# Side-chain replacements in a minibinder against an MHC class I-like protein

The target is an MHC class I-like antigen recognition-like domain-containing protein from Clupeocephala.

Target sequence: MFHLLTCFLTPFSHVSLQINTLYTTFTLSKDVALPGIYEFTALGLLDDQEIDYYNSQEQVKVPKQDWMKEKLQPDYWDKGTQSRKSKEQWFKVNVDILMQRMGHNQTG

Starting binder: PKRTLEEYLEEARELFSDPEDLAIALGFALQAFVSENGVGSPDFSVENMLEIIEEFREEHPNVPEEQLQHARDIVEEQEEVLEALQ

The predicted pose of the binder on its target:
Amino acid sequence: MFHLLTCFLTPFSHVSLQINTLYTTFTLSKDVALPGIYEFTALGLLDDQEIDYYNSQEQVKVPKQDWMKEKLQPDYWDKGTQSRKSKEQWFKVNVDILMQRMGHNQTG
Amino acid sequence: PKRTLEEYLEEARELFSDPEDLAIALGFALQAFVSENGVGSPDFSVENMLEIIEEFREEHPNVPEEQLQHARDIVEEQEEVLEALQ
Repeated sequence: MFHLLTCFLTPFSHVSLQINTLYTTFTLSKDVALPGIYEFTALGLLDDQEIDYYNSQEQVKVPKQDWMKEKLQPDYWDKGTQSRKSKEQWFKVNVDILMQRMGHNQTG
Repeated sequence: PKRTLEEYLEEARELFSDPEDLAIALGFALQAFVSENGVGSPDFSVENMLEIIEEFREEHPNVPEEQLQHARDIVEEQEEVLEALQ
């Protein structure tokens, strides 16, 4: 499995970047039916603090900190929700495409 | 050790040759890079990421612009979150 796809397909094996940074970690978990494990999640982090979150079941970007809810305008959350819905679809489609391409290139 | 954006792109070029597949791989490479080197990291550069997208477009002029939109959205999202938090 290539590092590029492994970063998004196996969230428990990923190394987290924890230094004074703002980033979003995306997970895609196909065909998993475990409590609290969603097909797609996006978790925003600032210096190891969770600040916003989206999952494929609730399909809404929500704050994880009260100061995030207070600081950001309501349209940030609406635009963020639409962006994460679009990103969920993009990941679902394109991970399958690239995995099929890698399978064809290896076996013919 | 962290991968540079160039190292992610080299991996993609080793795995794929079709320009449309490479455009998808570019999106994943940028996403993986910002997950390890987000805003505030010394290696994070909006200008560098935009330059890489433009170099890809020049190298593969037949790839439709919409195939690069996800890559551009990644860059814009980082700026938007940063601005919203300032």

All structures and binding effects described here are computed, not measured.

## Leu15Val, Val39Ile and Gln86Asp

In the starting binder, Leu15, Val39 and Gln86 make backbone hydrogen bonds to target Asn105, Leu22 and Lys71, respectively. Replacing all three is predicted to be deleterious. The variant cannot be placed reliably on the target, so contacts offer no explanation, and the starting design remains the incumbent.

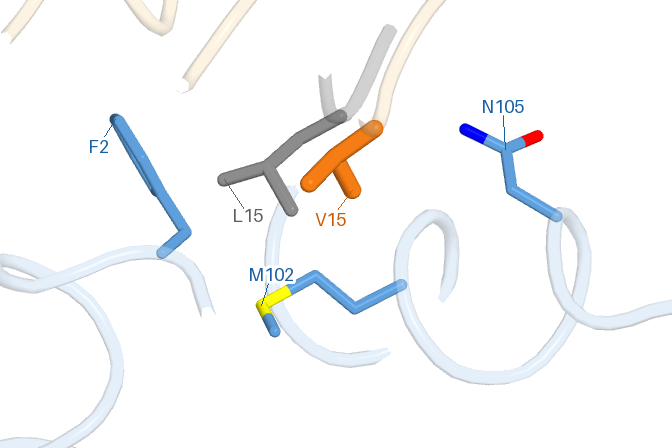
Leu15Val near target Phe2, Met102 and Asn105, with the old side chain gray, the new one orange and target residues blue. In every panel, a dashed line is a polar contact in that particular model; the text goes by what most predictions agree on, which may be fewer bonds.

## Phe28Val and Val81Trp

Phe28, on binder helix 2, lies against a hydrophobic patch including target Phe8, Trp90, Phe91 and Leu98. Val81, on binder helix 4, touches target Leu22. The pair of replacements is predicted to be neutral and is not kept. In a shifted pose, Val28 retains only target Phe8, while Trp81 spreads over target Leu22, Tyr23 and Ile51 and hydrogen-bonds to Tyr76. A gain at one site may offset a loss at the other.

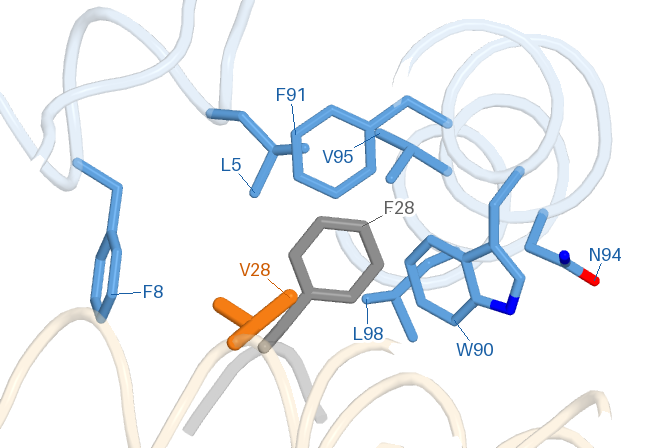
Phe28Val with target Phe8, Trp90, Phe91 and Leu98.

## Asp21Phe and Gln78Trp

Binder Asp21, on helix 2, forms a salt bridge with target Arg101, while Gln78, on helix 4, grazes target Leu22. This variant is predicted to be beneficial and becomes the incumbent. The binder moves, setting Phe21 against target Trp90, Asn94 and Ile97, and Trp78 against target Leu22. Burying more nonpolar surface plausibly outweighs the lost salt bridge, though neither ring can be credited alone.

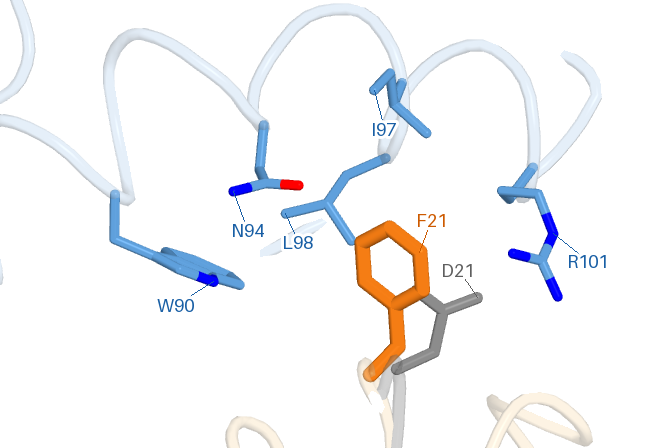
Asp21Phe near target Trp90, Asn94, Ile97 and Arg101, with the old binder superposed on the new pose.

## Ser35Asp, Glu77Asp and Val81Ile

The incumbent's Ser35 brushes target Tyr23. On helix 4, its Glu77 forms salt bridges with target Lys61 and Arg84, and its Val81 touches target Leu22 and Tyr76. Together the replacements are predicted to be deleterious. Asp35 makes little contact, Ile81 trades target Tyr76 for Ile51, and Asp77 keeps target Lys61 but loses Arg84. The shorter acid may be unable to reach both charges.

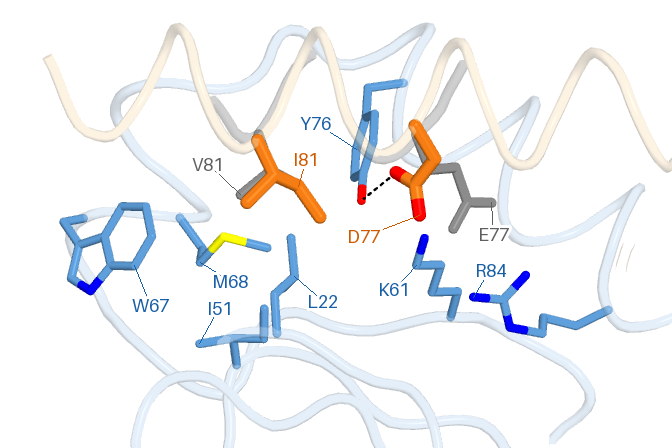
Glu77Asp and Val81Ile with target Leu22, Ile51, Lys61, Tyr76 and Arg84.

## Tyr8Phe and Glu77Arg

Binder Tyr8, on helix 1, scarcely reaches target His3, whereas binder Glu77 pairs with target Lys61 and Arg84. The combination is predicted to be strongly deleterious. No dependable pose emerges, but putting a positive charge beside two basic residues is a likely cause.

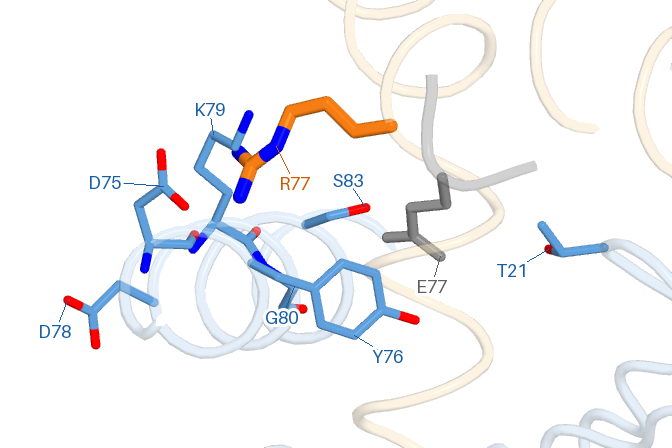
Glu77Arg superposed on the earlier design's pose, near target Tyr76, Lys79 and Ser83.

## Leu15Ile and Leu85Tyr

Binder Leu15 rests on target Met102, and Leu85, at the end of helix 4, on target Leu46 and Trp67. The effect is predicted to be neutral, so the incumbent stays. Ile15 adds target Arg101 and Tyr85 keeps the same partners, suggesting that this site accepts a ring without rewarding it.

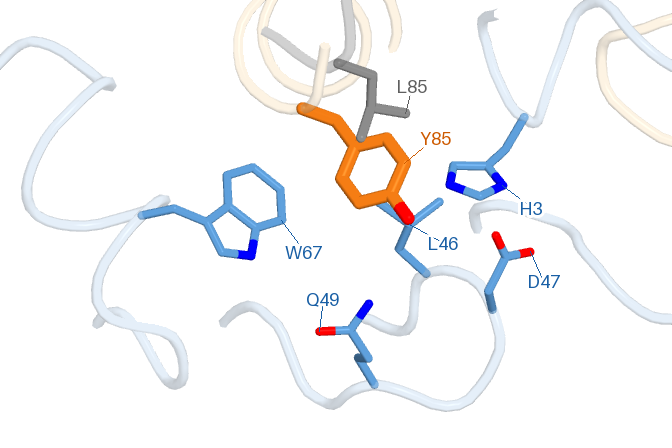
Leu85Tyr beside target Leu46 and Trp67, with the old binder overlaid on the new pose.

## Glu77Trp and Val81Lys

Binder Glu77 and Val81, a helical turn apart, both touch target Tyr76, the first also bridging target Lys61 and Arg84 and the second meeting target Leu22. This variant is predicted to be strongly deleterious, and its placement is uncertain. Removing the acid and bringing a charge into a nonpolar contact could both contribute.

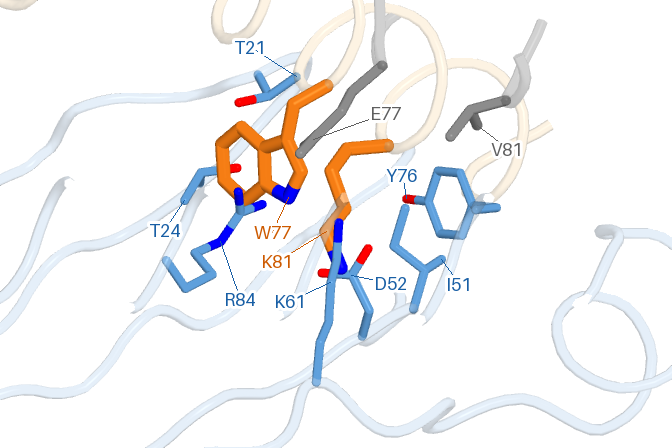
Glu77Trp and Val81Lys overlaid on the earlier design's pose, near target Lys61, Tyr76 and Arg84.

## Arg3Gln and Phe28Leu

Binder Arg3 skims target Phe2 and His3, while binder Phe28 sits among target Phe8, Trp90 and Phe91. These replacements are predicted to be deleterious. Gln3 settles against target His3, and Leu28 contacts target Leu4, Leu5 and Leu17 instead of the aromatic cluster. Hydrophobicity alone seems insufficient to mimic the ring.

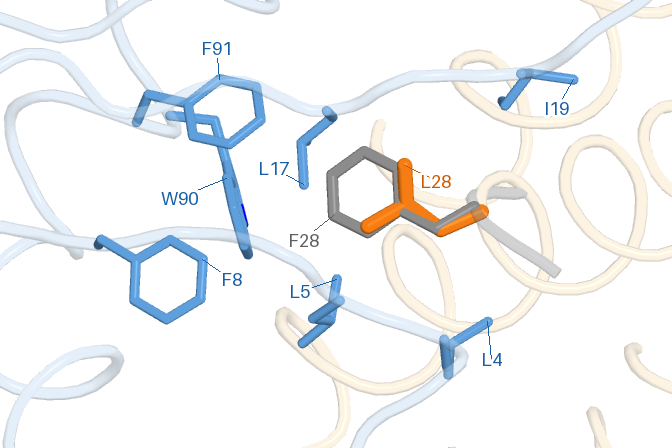
Phe28Leu with target Leu4, Leu5, Leu17, Trp90 and Phe91.

## Phe28Met and His70Tyr

Binder Phe28 occupies that same cluster, and His70, on helix 4, lies against target Ser86 and Lys87. Changing both is predicted to be deleterious. Tyr70 meets target Phe26 and Lys87 but loses a backbone hydrogen bond to the latter, and Met28 holds only target Phe8. A flexible chain probably covers the target's rings less well.

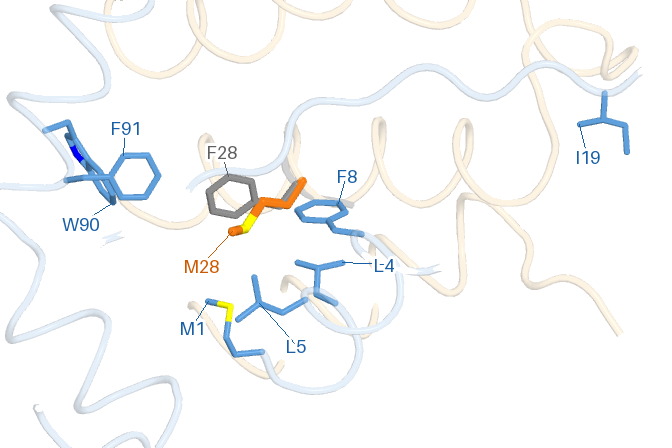
Phe28Met with target Phe8, Trp90 and Phe91.

## Glu11Trp, Leu15Asn and Trp78His

Binder Glu11 has no stable partner, while Leu15 and Trp78 touch target Met102 and Leu22, respectively. The variant is predicted to be deleterious. Trp11 finds target Leu4, Asn15 disengages, and His78 meets target Leu22 and Tyr23. The pose also changes, taking binder Phe21 off target Trp90 and Asn94. Less nonpolar burial at binder positions 15 and 78 may be responsible.

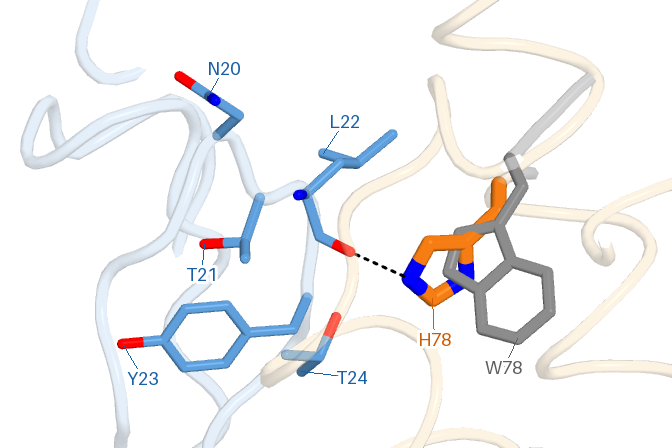
Trp78His beside target Leu22, Tyr23 and Thr24.

## Phe16Gln, Phe28His and Glu77Thr

Phe16, in a binder loop, contacts target Phe8 and Leu98. Binder Phe28 engages the aromatic cluster, and Glu77 the basic pair. The triple replacement is predicted to be strongly deleterious and yields no trustworthy pose. Losing two hydrophobic rings and the acid presumably undermines several parts of the interface at once.

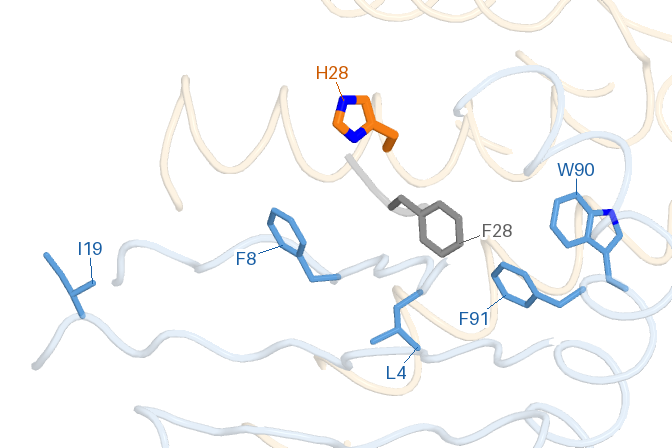
Phe28His with target Phe8, Trp90 and Phe91.

## Glu14Asp and Asp73Tyr

Binder Glu14 makes no lasting contact, while Asp73, on helix 4, hydrogen-bonds to target Ser83. This pair is predicted to be deleterious. Asp14 stays free, and Tyr73 lies along target Lys79, Gly80 and Ser83, bonding to the Gly80 backbone. The binder shifts, perhaps to accommodate the ring, but the contacts do not clearly explain the result.

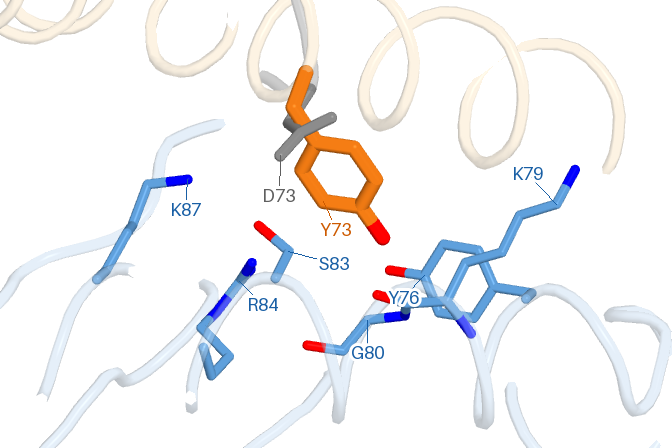
Asp73Tyr with target Lys79, Gly80 and Ser83.

## Leu15Arg, Ser35Met and Gln67Val

Binder Leu15 touches target Met102, while Ser35 and Gln67 only graze target Tyr23 and Trp90, respectively. The combination is predicted to be strongly beneficial and gives a new incumbent. Met35 leans on target Tyr23, whereas Arg15 and Val67 make marginal contact. In the adjusted pose, binder His70 gains target Trp90 and a hydrogen bond to target Ser86. The local changes look too modest for so large an effect, so reseating of the binder may matter more.

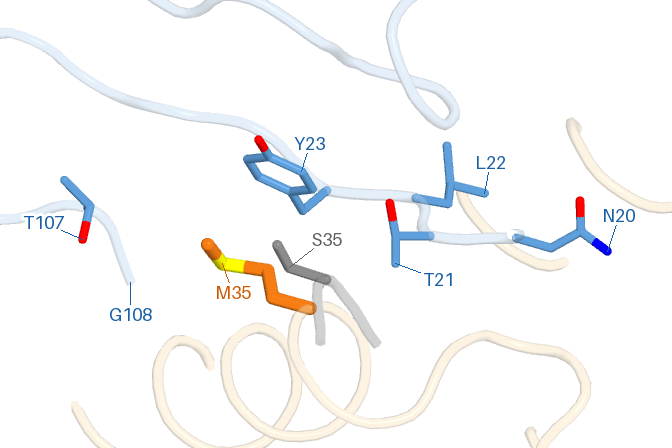
Ser35Met near target Thr21, Leu22 and Tyr23.

## Phe16Gln and Val39Trp

Binder Phe16 now rests on target Arg101 and Met102, and Val39, in the binder's strand, pairs its backbone with target Asn20. Replacing them is predicted to be strongly deleterious. The binder moves, Gln16 hardly reaches the old partners, and Trp39 holds no consistent contact. Lost loop packing and lost strand pairing are both plausible causes.

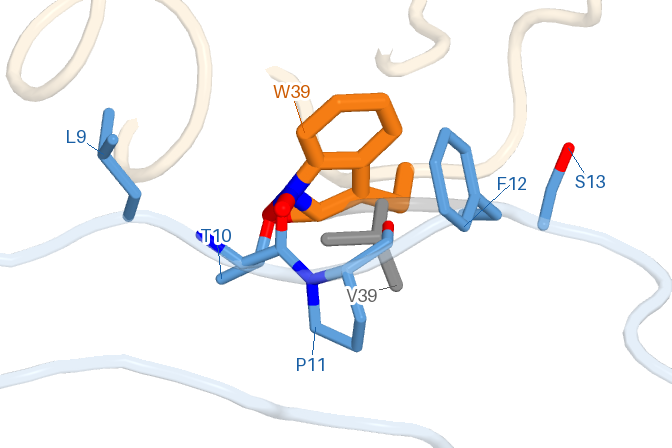
Val39Trp near target Thr10, Pro11 and Phe12, with the old binder superposed on the new pose.

## Met35Ser and Ser41Thr

Binder Met35 contacts target Tyr23, while Ser41, in the strand, has no regular partner. This variant is predicted to be beneficial and takes over as incumbent. The restored Ser35 touches target Phe26 and pairs its backbone with target Thr24, and Thr41 meets target Thr21. With the pose shifted, binder Val39 pairs with target Leu22. A better fit along the target strand may explain the gain, and Met35 appears dispensable in this setting.

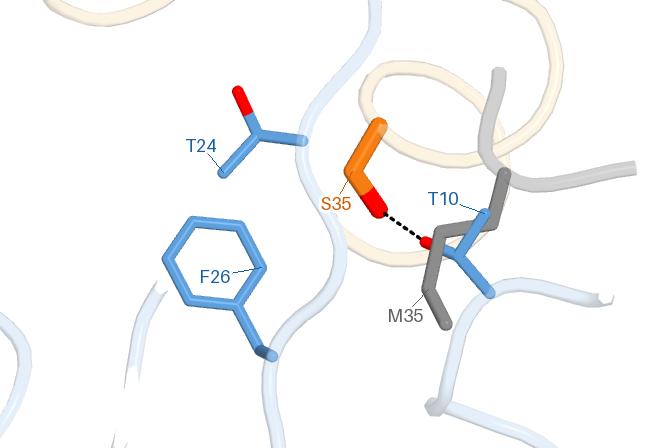
Met35Ser beside target Thr24 and Phe26, with the old binder overlaid on the new pose.

## Glu11Leu, Glu77Trp and Leu85Met

Binder Glu11 remains unengaged, Glu77 bridges target Lys61 and Arg84, and binder Leu85 touches target Leu46 and Trp67. The set is predicted to be strongly deleterious. Leu11 stays free and Met85 adds target Ile19. In an altered pose, Trp77 packs extensively and hydrogen-bonds to target Asp52 and Tyr76, yet this apparently cannot make up for the salt bridges.

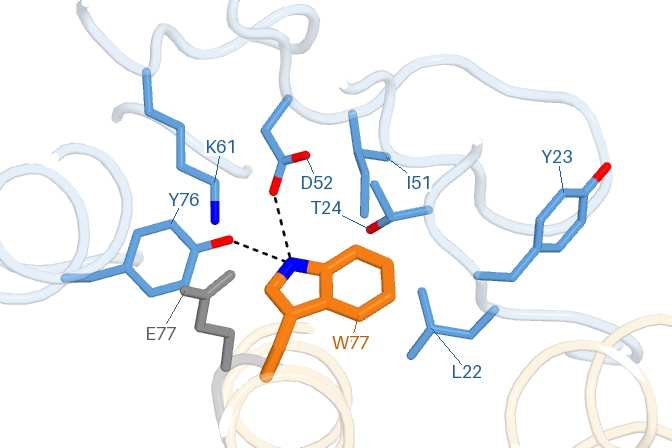
Glu77Trp with target Leu22, Ile51, Asp52, Lys61 and Tyr76.

## Arg15Lys, Glu36Asp and Val39Ile

Binder Arg15 lacks a stable partner, Glu36 brushes target Tyr23, and Val39 pairs with the backbone of target Leu22. These conservative replacements are predicted to be strongly deleterious. Lys15 and Asp36 are unengaged, the binder shifts, and Ile39 loses the backbone bond, merely skimming target Ile19 and Asn20. Even a little extra bulk may disturb the strand pairing, although Val39Ile is never tested alone.

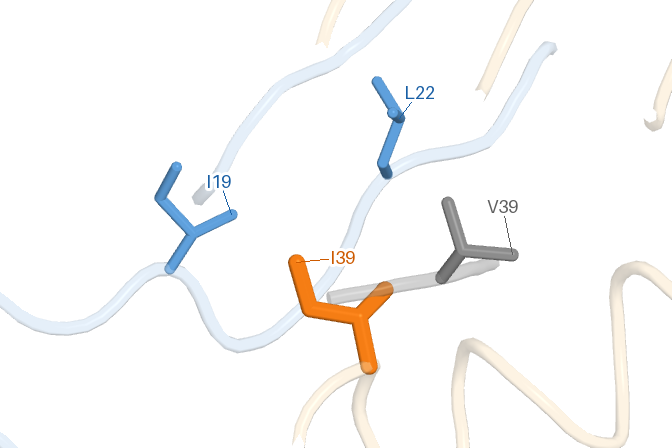
Val39Ile near target Ile19 and Leu22.

## What this target wants from a binder

The best design carries Leu15Arg, Asp21Phe, Ser41Thr, Gln67Val and Gln78Trp. Together they are predicted to be strongly beneficial relative to the start, and the interface is modelled with confidence.

Final binder: PKRTLEEYLEEARERFSDPEFLAIALGFALQAFVSENGVGTPDFSVENMLEIIEEFREEHPNVPEEVLQHARDIVEEWEEVLEALQ

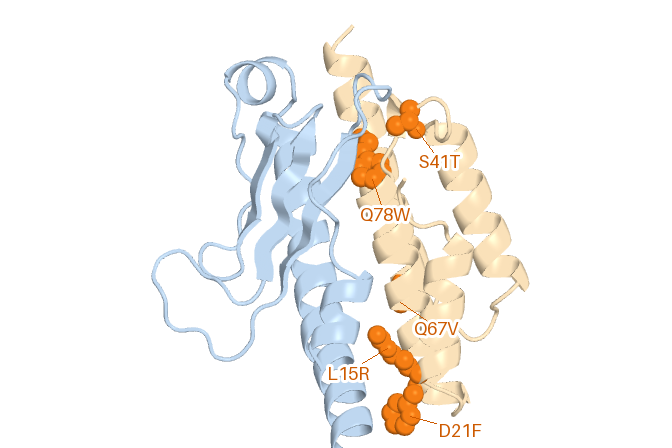
The final complex, with the target pale blue, the binder pale orange and side chains that differ from the start as orange spheres.

The predictions favor hydrophobic side chains, especially rings, over the target's helical surface from Trp90 to Met102. Binder Phe16, Phe21, Ile24 and Phe28 supply them, with Val67 and His70 also meeting target Trp90. Further along binder helix 4, they favor Trp78, Val81 and Leu85 against the nonpolar patch around target Leu22, Leu46 and Trp67.

The most consistent polar preference is for binder Glu77, which has the charge and reach to bridge target Lys61 and Arg84. Every variant replacing it fares worse, though always alongside other replacements. Along the target strand, the predictions favor compact binder residues: Ser35 and Val39 for backbone pairing, and Thr41 against target Thr21.

They argue against shortening, removing or reversing the acid at binder position 77, enlarging Val39, or making Phe16 polar. Giving up Phe28 is tolerated only alongside Val81Trp. Added contacts seem a poor bargain when they cost the salt bridges or the backbone pairing.